# A minibinder against a hydrophobic patch and strand edge of TolB

A methionine lies at the heart of this site on the bacterial translocation protein TolB, in a hydrophobic patch beside an open strand edge. The starting design, an 82-residue minibinder, covers the patch with its first and third helices and pairs its third strand with that edge.

Target: MNSDGSGVFRITDNDAANFAPFFTPDGKSLLFSSNQGAGGGREFDIYKINIDGTGLEQVTTALGFDGFPMISPDGTRILFCSNRHNSNKGETNVFVADWLGGE

Starting design: QSVRERLVALLFDAFENGTDFDATITTDNGRTITFVARVRRDRRRERYGRDRRGSLSNTPWPVRTDGAVELLRRVHDALNAQ

Predicted complex (target, then binder):
């Protein structure tokens, strides 16, 4: 894993698009946006993986686009953009939630 | 507090409080990058975002801002340019 600013990296054994990496504040995990799920390449969700490549977790499951994750410096909140539950077609908003620290 | 940590903290403060986001950072080569976004908290969020699994502990709620994708992309680019 490189910190050279690349928005695309290969940490899975699929050909998915992966971008917008963000290290968790404890330095043990990486959040990223990926279409590696069952969306036919059109569904993006947020994933978390340990820096050693183990422990892949799908963080968001809403249909559509979820991406550009960030964790608050104190490790208690997550922020991301998503087009879930929009009242207007194509509307994308910022969403905030509590974060359990990425166990 | 690093420039990265400060930028992220300001973003969360604005979006959690529903106040405008206004942040300026200076890169290592002396360039200044400014982020400005109007932020509006929408208290009529739906009671259904079902992402409570593993690391998420509650249903996410929306915080409105124009150009959300572009804003977060710019913030990510700035964080990763260091």
């Amino acid at each position: 894993m490189n910190s050279d600013g690349s928005g695309v990296f290969r940490i899975t054994d699929n050909d998915a698009a992966n971008f917008a990496p963000f290290f968790t504040p404890d330095g043990k995990s990486l959040l990223f946006s990926s279409n590696q799920g069952a969306g036919g390449g059109r569904e993006f969700d947020i994933y978390k993986i340990n820096i050693d490549g183990t422990g892949l977790e799908q963080v968001t499951t809403a249909l559509g686009f979820d991406g550009f994750p960030m964790i608050s410096p104190d490790g208690t909140r997550i922020l991301f953009c998503s087009n879930r539950h929009n009242s207007n077609k194509g509307e994308t908003n910022v969403f905030v939630a509590d974060w359990l620290g990425g166990e | 507090q690093s420039v990265r940590e400060r930028l992220v903290a300001l973003l969360f403060d604005a979006f959690e409080n529903g106040t405008d986001f206004d942040a300026t950072i200076t890169t290592d080569n002396g360039r200044t990058i400014t982020f400005v976004a109007r932020v509006r908290r929408d208290r009529r969020r739906e009671r259904y975002g079902r992402d409570r699994r593993g690391s998420l502990s509650n249903t996410p709620w929306p915080v409105r801002t124009d150009g959300a994708v572009e804003l977060l992309r710019r913030v990510h680019d700035a964080l990763n340019a260091q």

All structures and binding effects described here are predictions, and none has been measured.

## The patch around target Met70 and its rim

The P62S/L72W/R73N variant shows far poorer predicted binding than the starting design. Binder Leu72 originally sits among target Phe68, Met70, Leu79, Phe80 and Cys81, where tryptophan may be too bulky. The variant cannot be placed reliably, so this remains a guess.

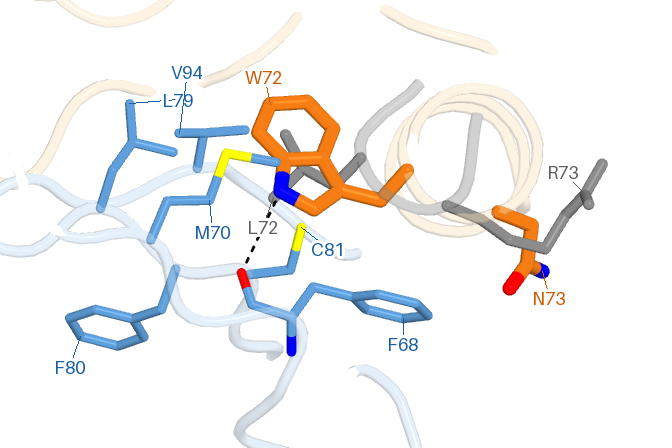
L72W and R73N near target Phe68, Met70 and Leu79, with old side chains gray, new ones orange and target residues blue. Dashes in these pictures mark polar contacts in a single prediction; the text follows the consensus of the predictions, so the two can differ.

If V8L/E46L/P60A is made, binding is likely to be comparable, and the starting design stays. Binder Leu8 adds target Met70 to its neighbors and Leu46 reaches target His85 and Phe95, but Ala60 gives up the proline's packing against target Phe80 and Phe95. Gains and losses may cancel.

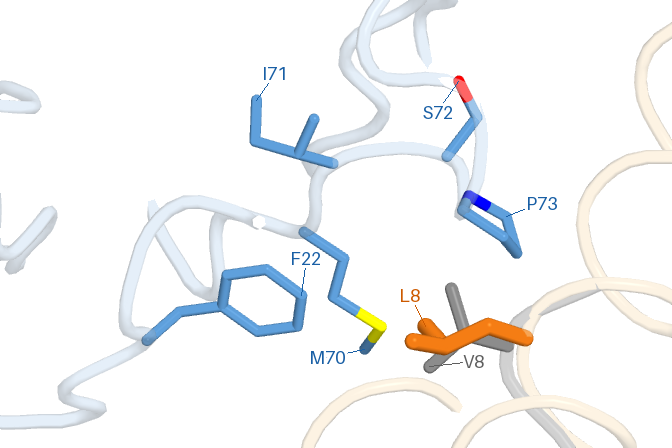
V8L beside target Phe22, Met70 and Pro73.

The E46F/R64A/L79F variant is predicted to engage TolB less strongly than the starting design. Binder Phe79 covers target Phe22 and Met70 as leucine does, and Phe46 meets target His85. However, Ala64 cannot keep the salt bridge to target Glu91, and binder Asp51 loses its bridge to target Arg84, which may outweigh the added packing.

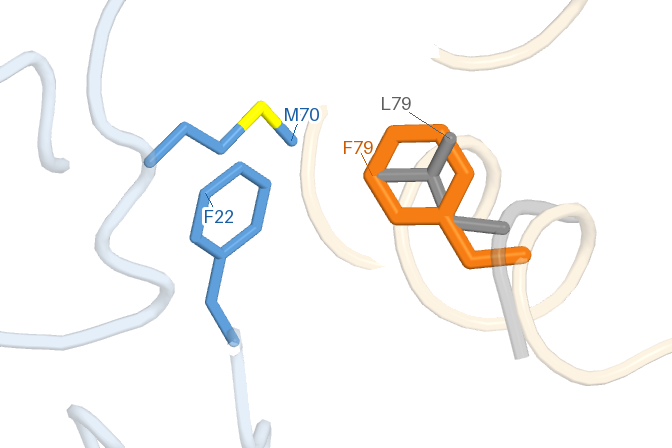
L79F beside target Phe22 and Met70.

Carrying Y48F/T65S/R73Y, the binder is expected to attach less firmly. Its Phe48 extends from target His85 to Arg84 and Phe95, and its Tyr73 adds target Cys81. Meanwhile binder Leu72 loses target Phe68 and Leu79, suggesting that gains at the rim come at the center's expense.

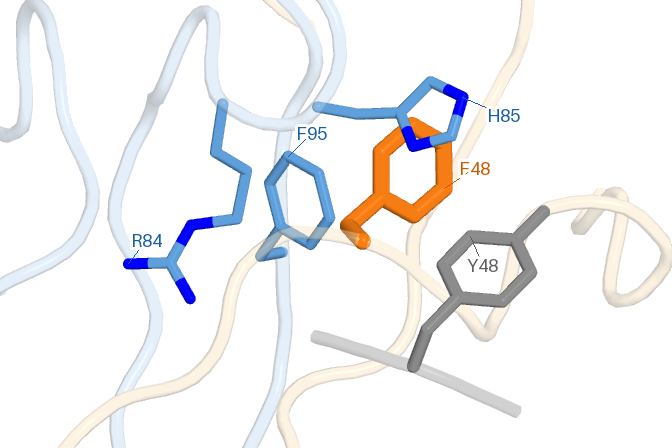
Y48F near target Arg84, His85 and Phe95, with the old binder laid onto the new pose.

The S57G/P62V/V63A/L72F variant shows better predicted binding and becomes the best design so far, with all four mutations carried forward. Binder Phe72 keeps the leucine's neighbors and also reaches target Val94, while Val62 adds target Asn93. Binder Gly57 and Ala63 retain their hydrogen bonds to target Asp98 and Val94, which need only backbone atoms. The ring plausibly fills the hydrophobic pocket more completely, though no mutation can be credited alone.

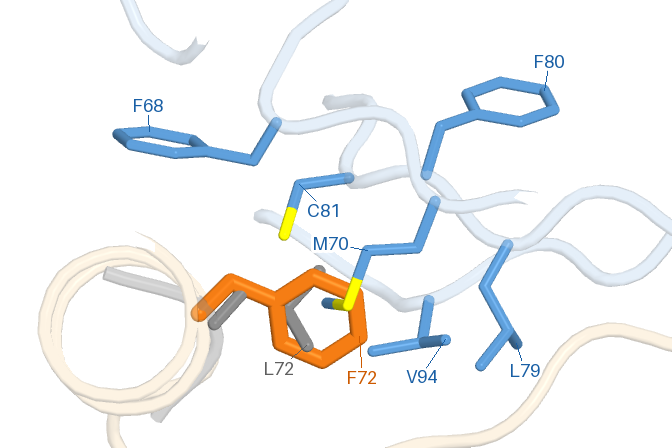
L72F among target Phe68, Met70, Leu79, Phe80, Cys81 and Val94.

If T59V/D77Q/N80F is made on this new background, binding is likely to be poorer. Binder Phe80 trades a hydrogen bond to the backbone of target Pro21 for packing against Met1, Pro21 and Phe23 there. Binder Gln77 drops the aspartate's bond to target Ser6, and binder His76 loses bonds to the target backbone. Hydrophobic surface seems a poor replacement for these polar links.

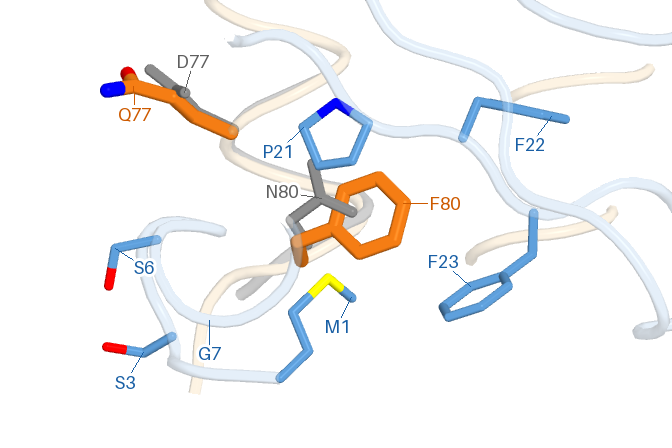
N80F and D77Q near target Met1, Ser6, Pro21 and Phe23.

## The binder's long loop and the strand edge

The L11F/R52S/G54Y/A68N variant is modelled to engage TolB far less strongly than the best design so far. Unlike glycine, binder Tyr54 packs widely, including against target Val59, Ile78 and Trp99. Yet its neighbor Ser55 loses target Glu57 and Trp99, and binder Phe11 only grazes target Met70 and Leu79. A rearranged loop and a loosened helix could both contribute.

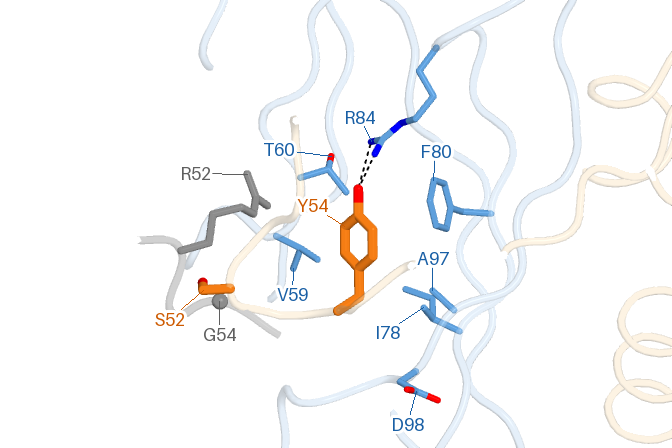
G54Y and R52S near target Val59, Ile78, Phe80 and Arg84, with the old binder laid onto the new pose.

Carrying R44E/R50D/W61L, the binder is expected to attach more firmly, and this becomes the best design so far. Binder Asp50 forms a salt bridge with target Arg84, where arginine offered a like charge and no lasting contact. Binder Glu44 lets go of target His85, but Arg45 next door bonds to that residue's backbone and pairs with target Glu91. Binder Leu61 preserves the backbone bond and packing with target Val96. Improved charge matching is a reasonable inference, and all three mutations are kept.

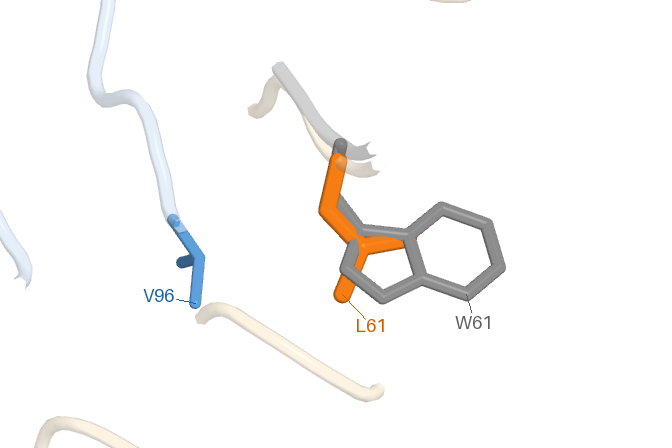
W61L beside target Val96.

The F15M/S55H/T59V variant shows poorer computed binding. Binder Met15 still meets target Leu79 and Val94, and His55 keeps bonds to target Glu57 and Leu100 while adding packing. Lost are the bond from the binder's backbone at 55 to Glu57 and the bridge from binder Arg45 to target Glu91; either may matter.

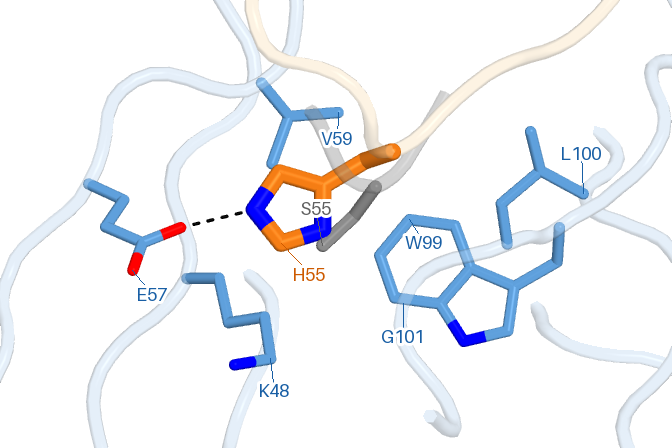
S55H among target Lys48, Glu57, Val59 and Trp99.

If E46P/S55H/V69A is made, binding is again likely to be poorer. The same backbone bond and salt bridge disappear, and binder Ala69 hardly reaches target Phe68 and Thr92, which valine covers. Proline may also disturb the binder's second helix, so the recurring histidine is only one suspect.

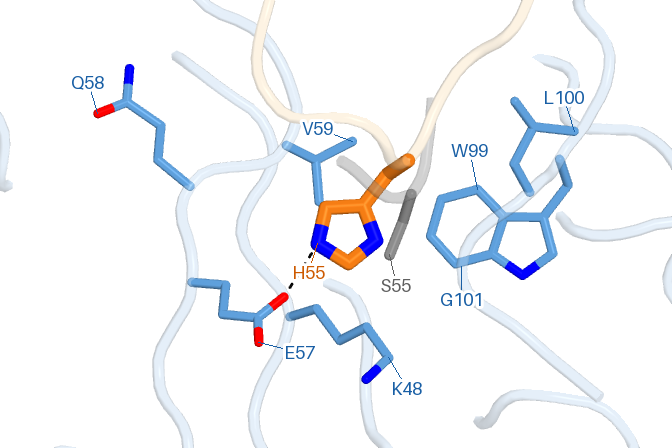
S55H near target Glu57, Val59, Trp99 and Gly101.

## The helices and their surroundings

The L11D/F15M/Y48E variant is predicted to engage TolB far less strongly than the best design so far. No dependable bound arrangement emerges. Binder Leu11 normally rests on target Met70, and burying a carboxylate there would probably be costly, although the aromatic rings at binder positions 15 and 48 are lost too.

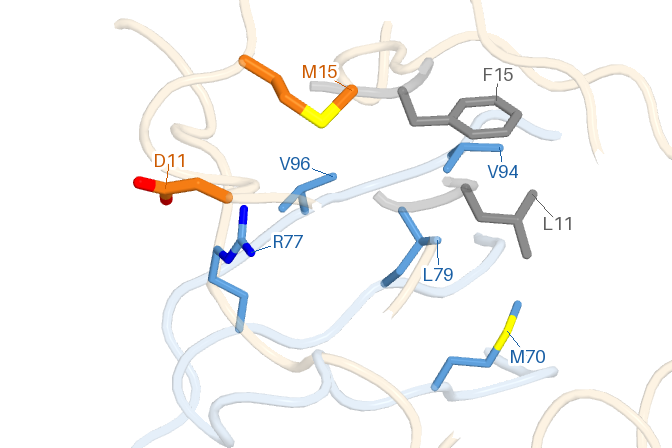
F15M and L11D near target Met70, Leu79 and Val94, with the variant laid onto the earlier design's pose.

Carrying G57H/N58W/F72I, the binder is expected to attach less firmly. Its Ile72 loses the ring's contacts with target Met70 and Leu79, and its Trp58 gains packing but gives up a backbone bond to target Asp98. An underfilled pocket and frayed backbone pairing are both plausible causes.

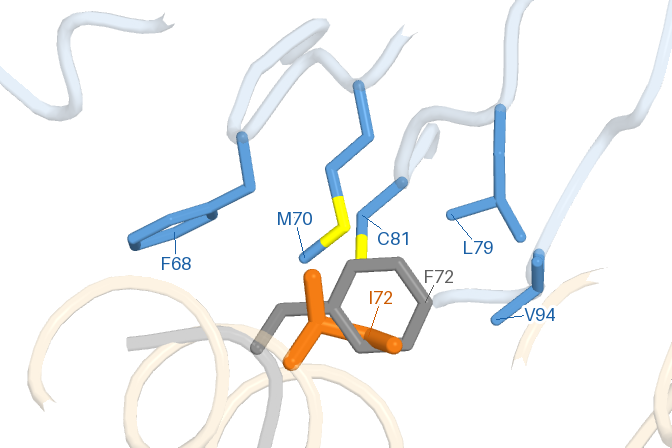
F72I among target Phe68, Met70, Leu79, Cys81 and Val94.

The R45T/L56I/F72W variant shows much poorer predicted binding. Binder Thr45 abandons the arginine's links to target His85, Ser87 and Glu91. Binder Trp72 touches the same residues as phenylalanine, so the contacts reveal no penalty there. Both variants with this tryptophan fare very badly, hinting at a size limit, but neither isolates it.

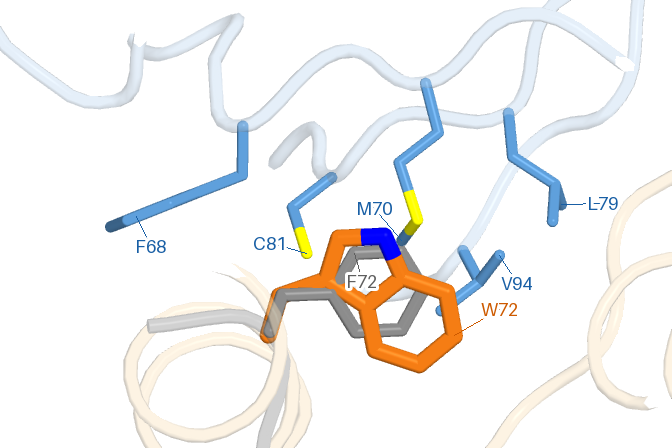
F72W among target Phe68, Met70, Leu79, Cys81 and Val94.

If E5M/E16D/Y48T/S55A is made, binding is likely to be far poorer. Binder Asp16 keeps the salt bridge to target Arg77 but lacks glutamate's packing, and Ala55 has no hydroxyl to offer target Glu57. Binder Thr48 loses target His85, while Met5 only brushes target Pro73. Several modest losses may add up.

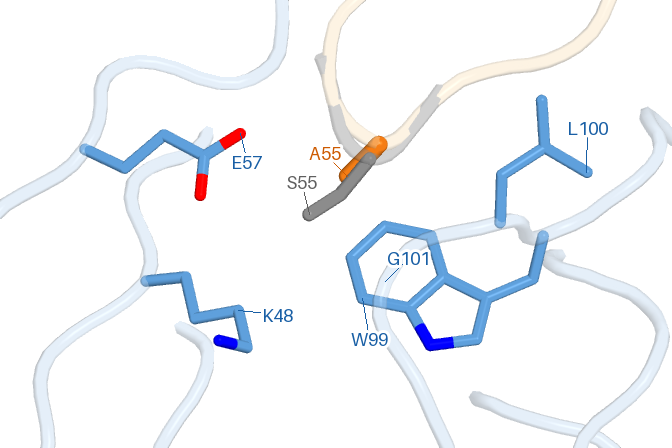
S55A beside target Glu57, Trp99 and Leu100.

The F12Y/V62Q/A68L/N80G variant is computed to engage TolB far less strongly than the best design so far. Binder Phe12 normally nestles between target residues 70–72 and 77–79, where an added hydroxyl might be hard to accommodate. Without a trustworthy model of this complex, the other mutations remain candidates too.

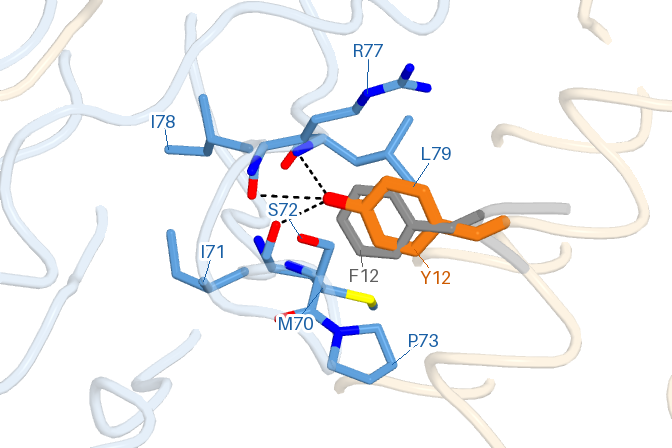
F12Y among target Met70, Ile71, Ser72, Arg77, Ile78 and Leu79.

Carrying R53E/A63V/A68S, the binder is expected to attach much less firmly. Its Glu53, replacing a largely disengaged arginine, pairs with target Arg84, while binder Asp50 loses that partner and binder Ser55 loses its backbone bond to target Glu57. The two binder carboxylates may compete, shifting the loop. Binder Val63 keeps the strand pairing, and Ser68 adds a bond to the backbone of target Thr92.

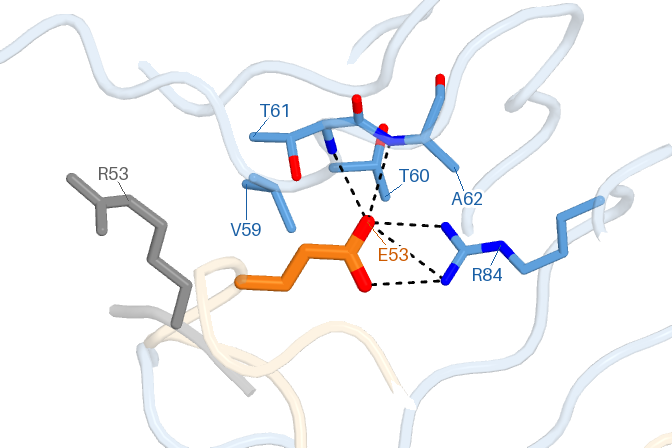
R53E near target Thr60, Thr61, Ala62 and Arg84.

## The interface as a whole

The best design overall combines S57G/P62V/V63A/L72F with R44E/R50D/W61L. It is predicted to bind better than the starting design, and its interface is modelled with confidence.

Final design: QSVRERLVALLFDAFENGTDFDATITTDNGRTITFVARVRRDRERERYGDDRRGSLGNTPLVARTDGAVELFRRVHDALNAQ

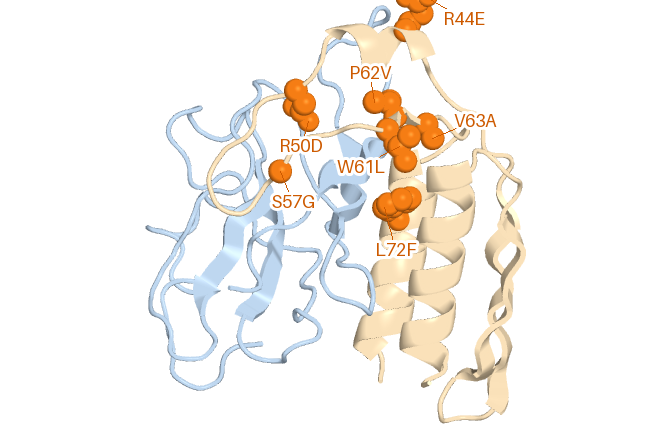
The final complex, with the target pale blue, the binder pale orange and side chains that differ from the start as orange spheres.

The predictions favor a close hydrophobic cover around target Met70, built from binder Leu11, Phe12, Phe15, Val69 and Phe72, with binder His76 and Asn80 bonding to the target backbone alongside. At the strand edge, they favor backbone pairing with target Val94, Val96 and Asp98, for which binder residues as small as Gly57 and Ala63 suffice. At the rim, they favor complementary polar groups: binder Glu16 for target Arg77, Asp50 for target Arg84, Arg45 and Arg64 for target Glu91, and Ser55 for target Glu57.

Because the mutations come in groups, warnings about single binder positions are tentative. The predictions lean against tryptophan or isoleucine at 72, aspartate or phenylalanine at 11, enlarging Ala68, and replacing Tyr48 or Ser55. They also caution against new contacts in the long loop that cost the binder its backbone hydrogen bonds to target Glu57 or Asp98.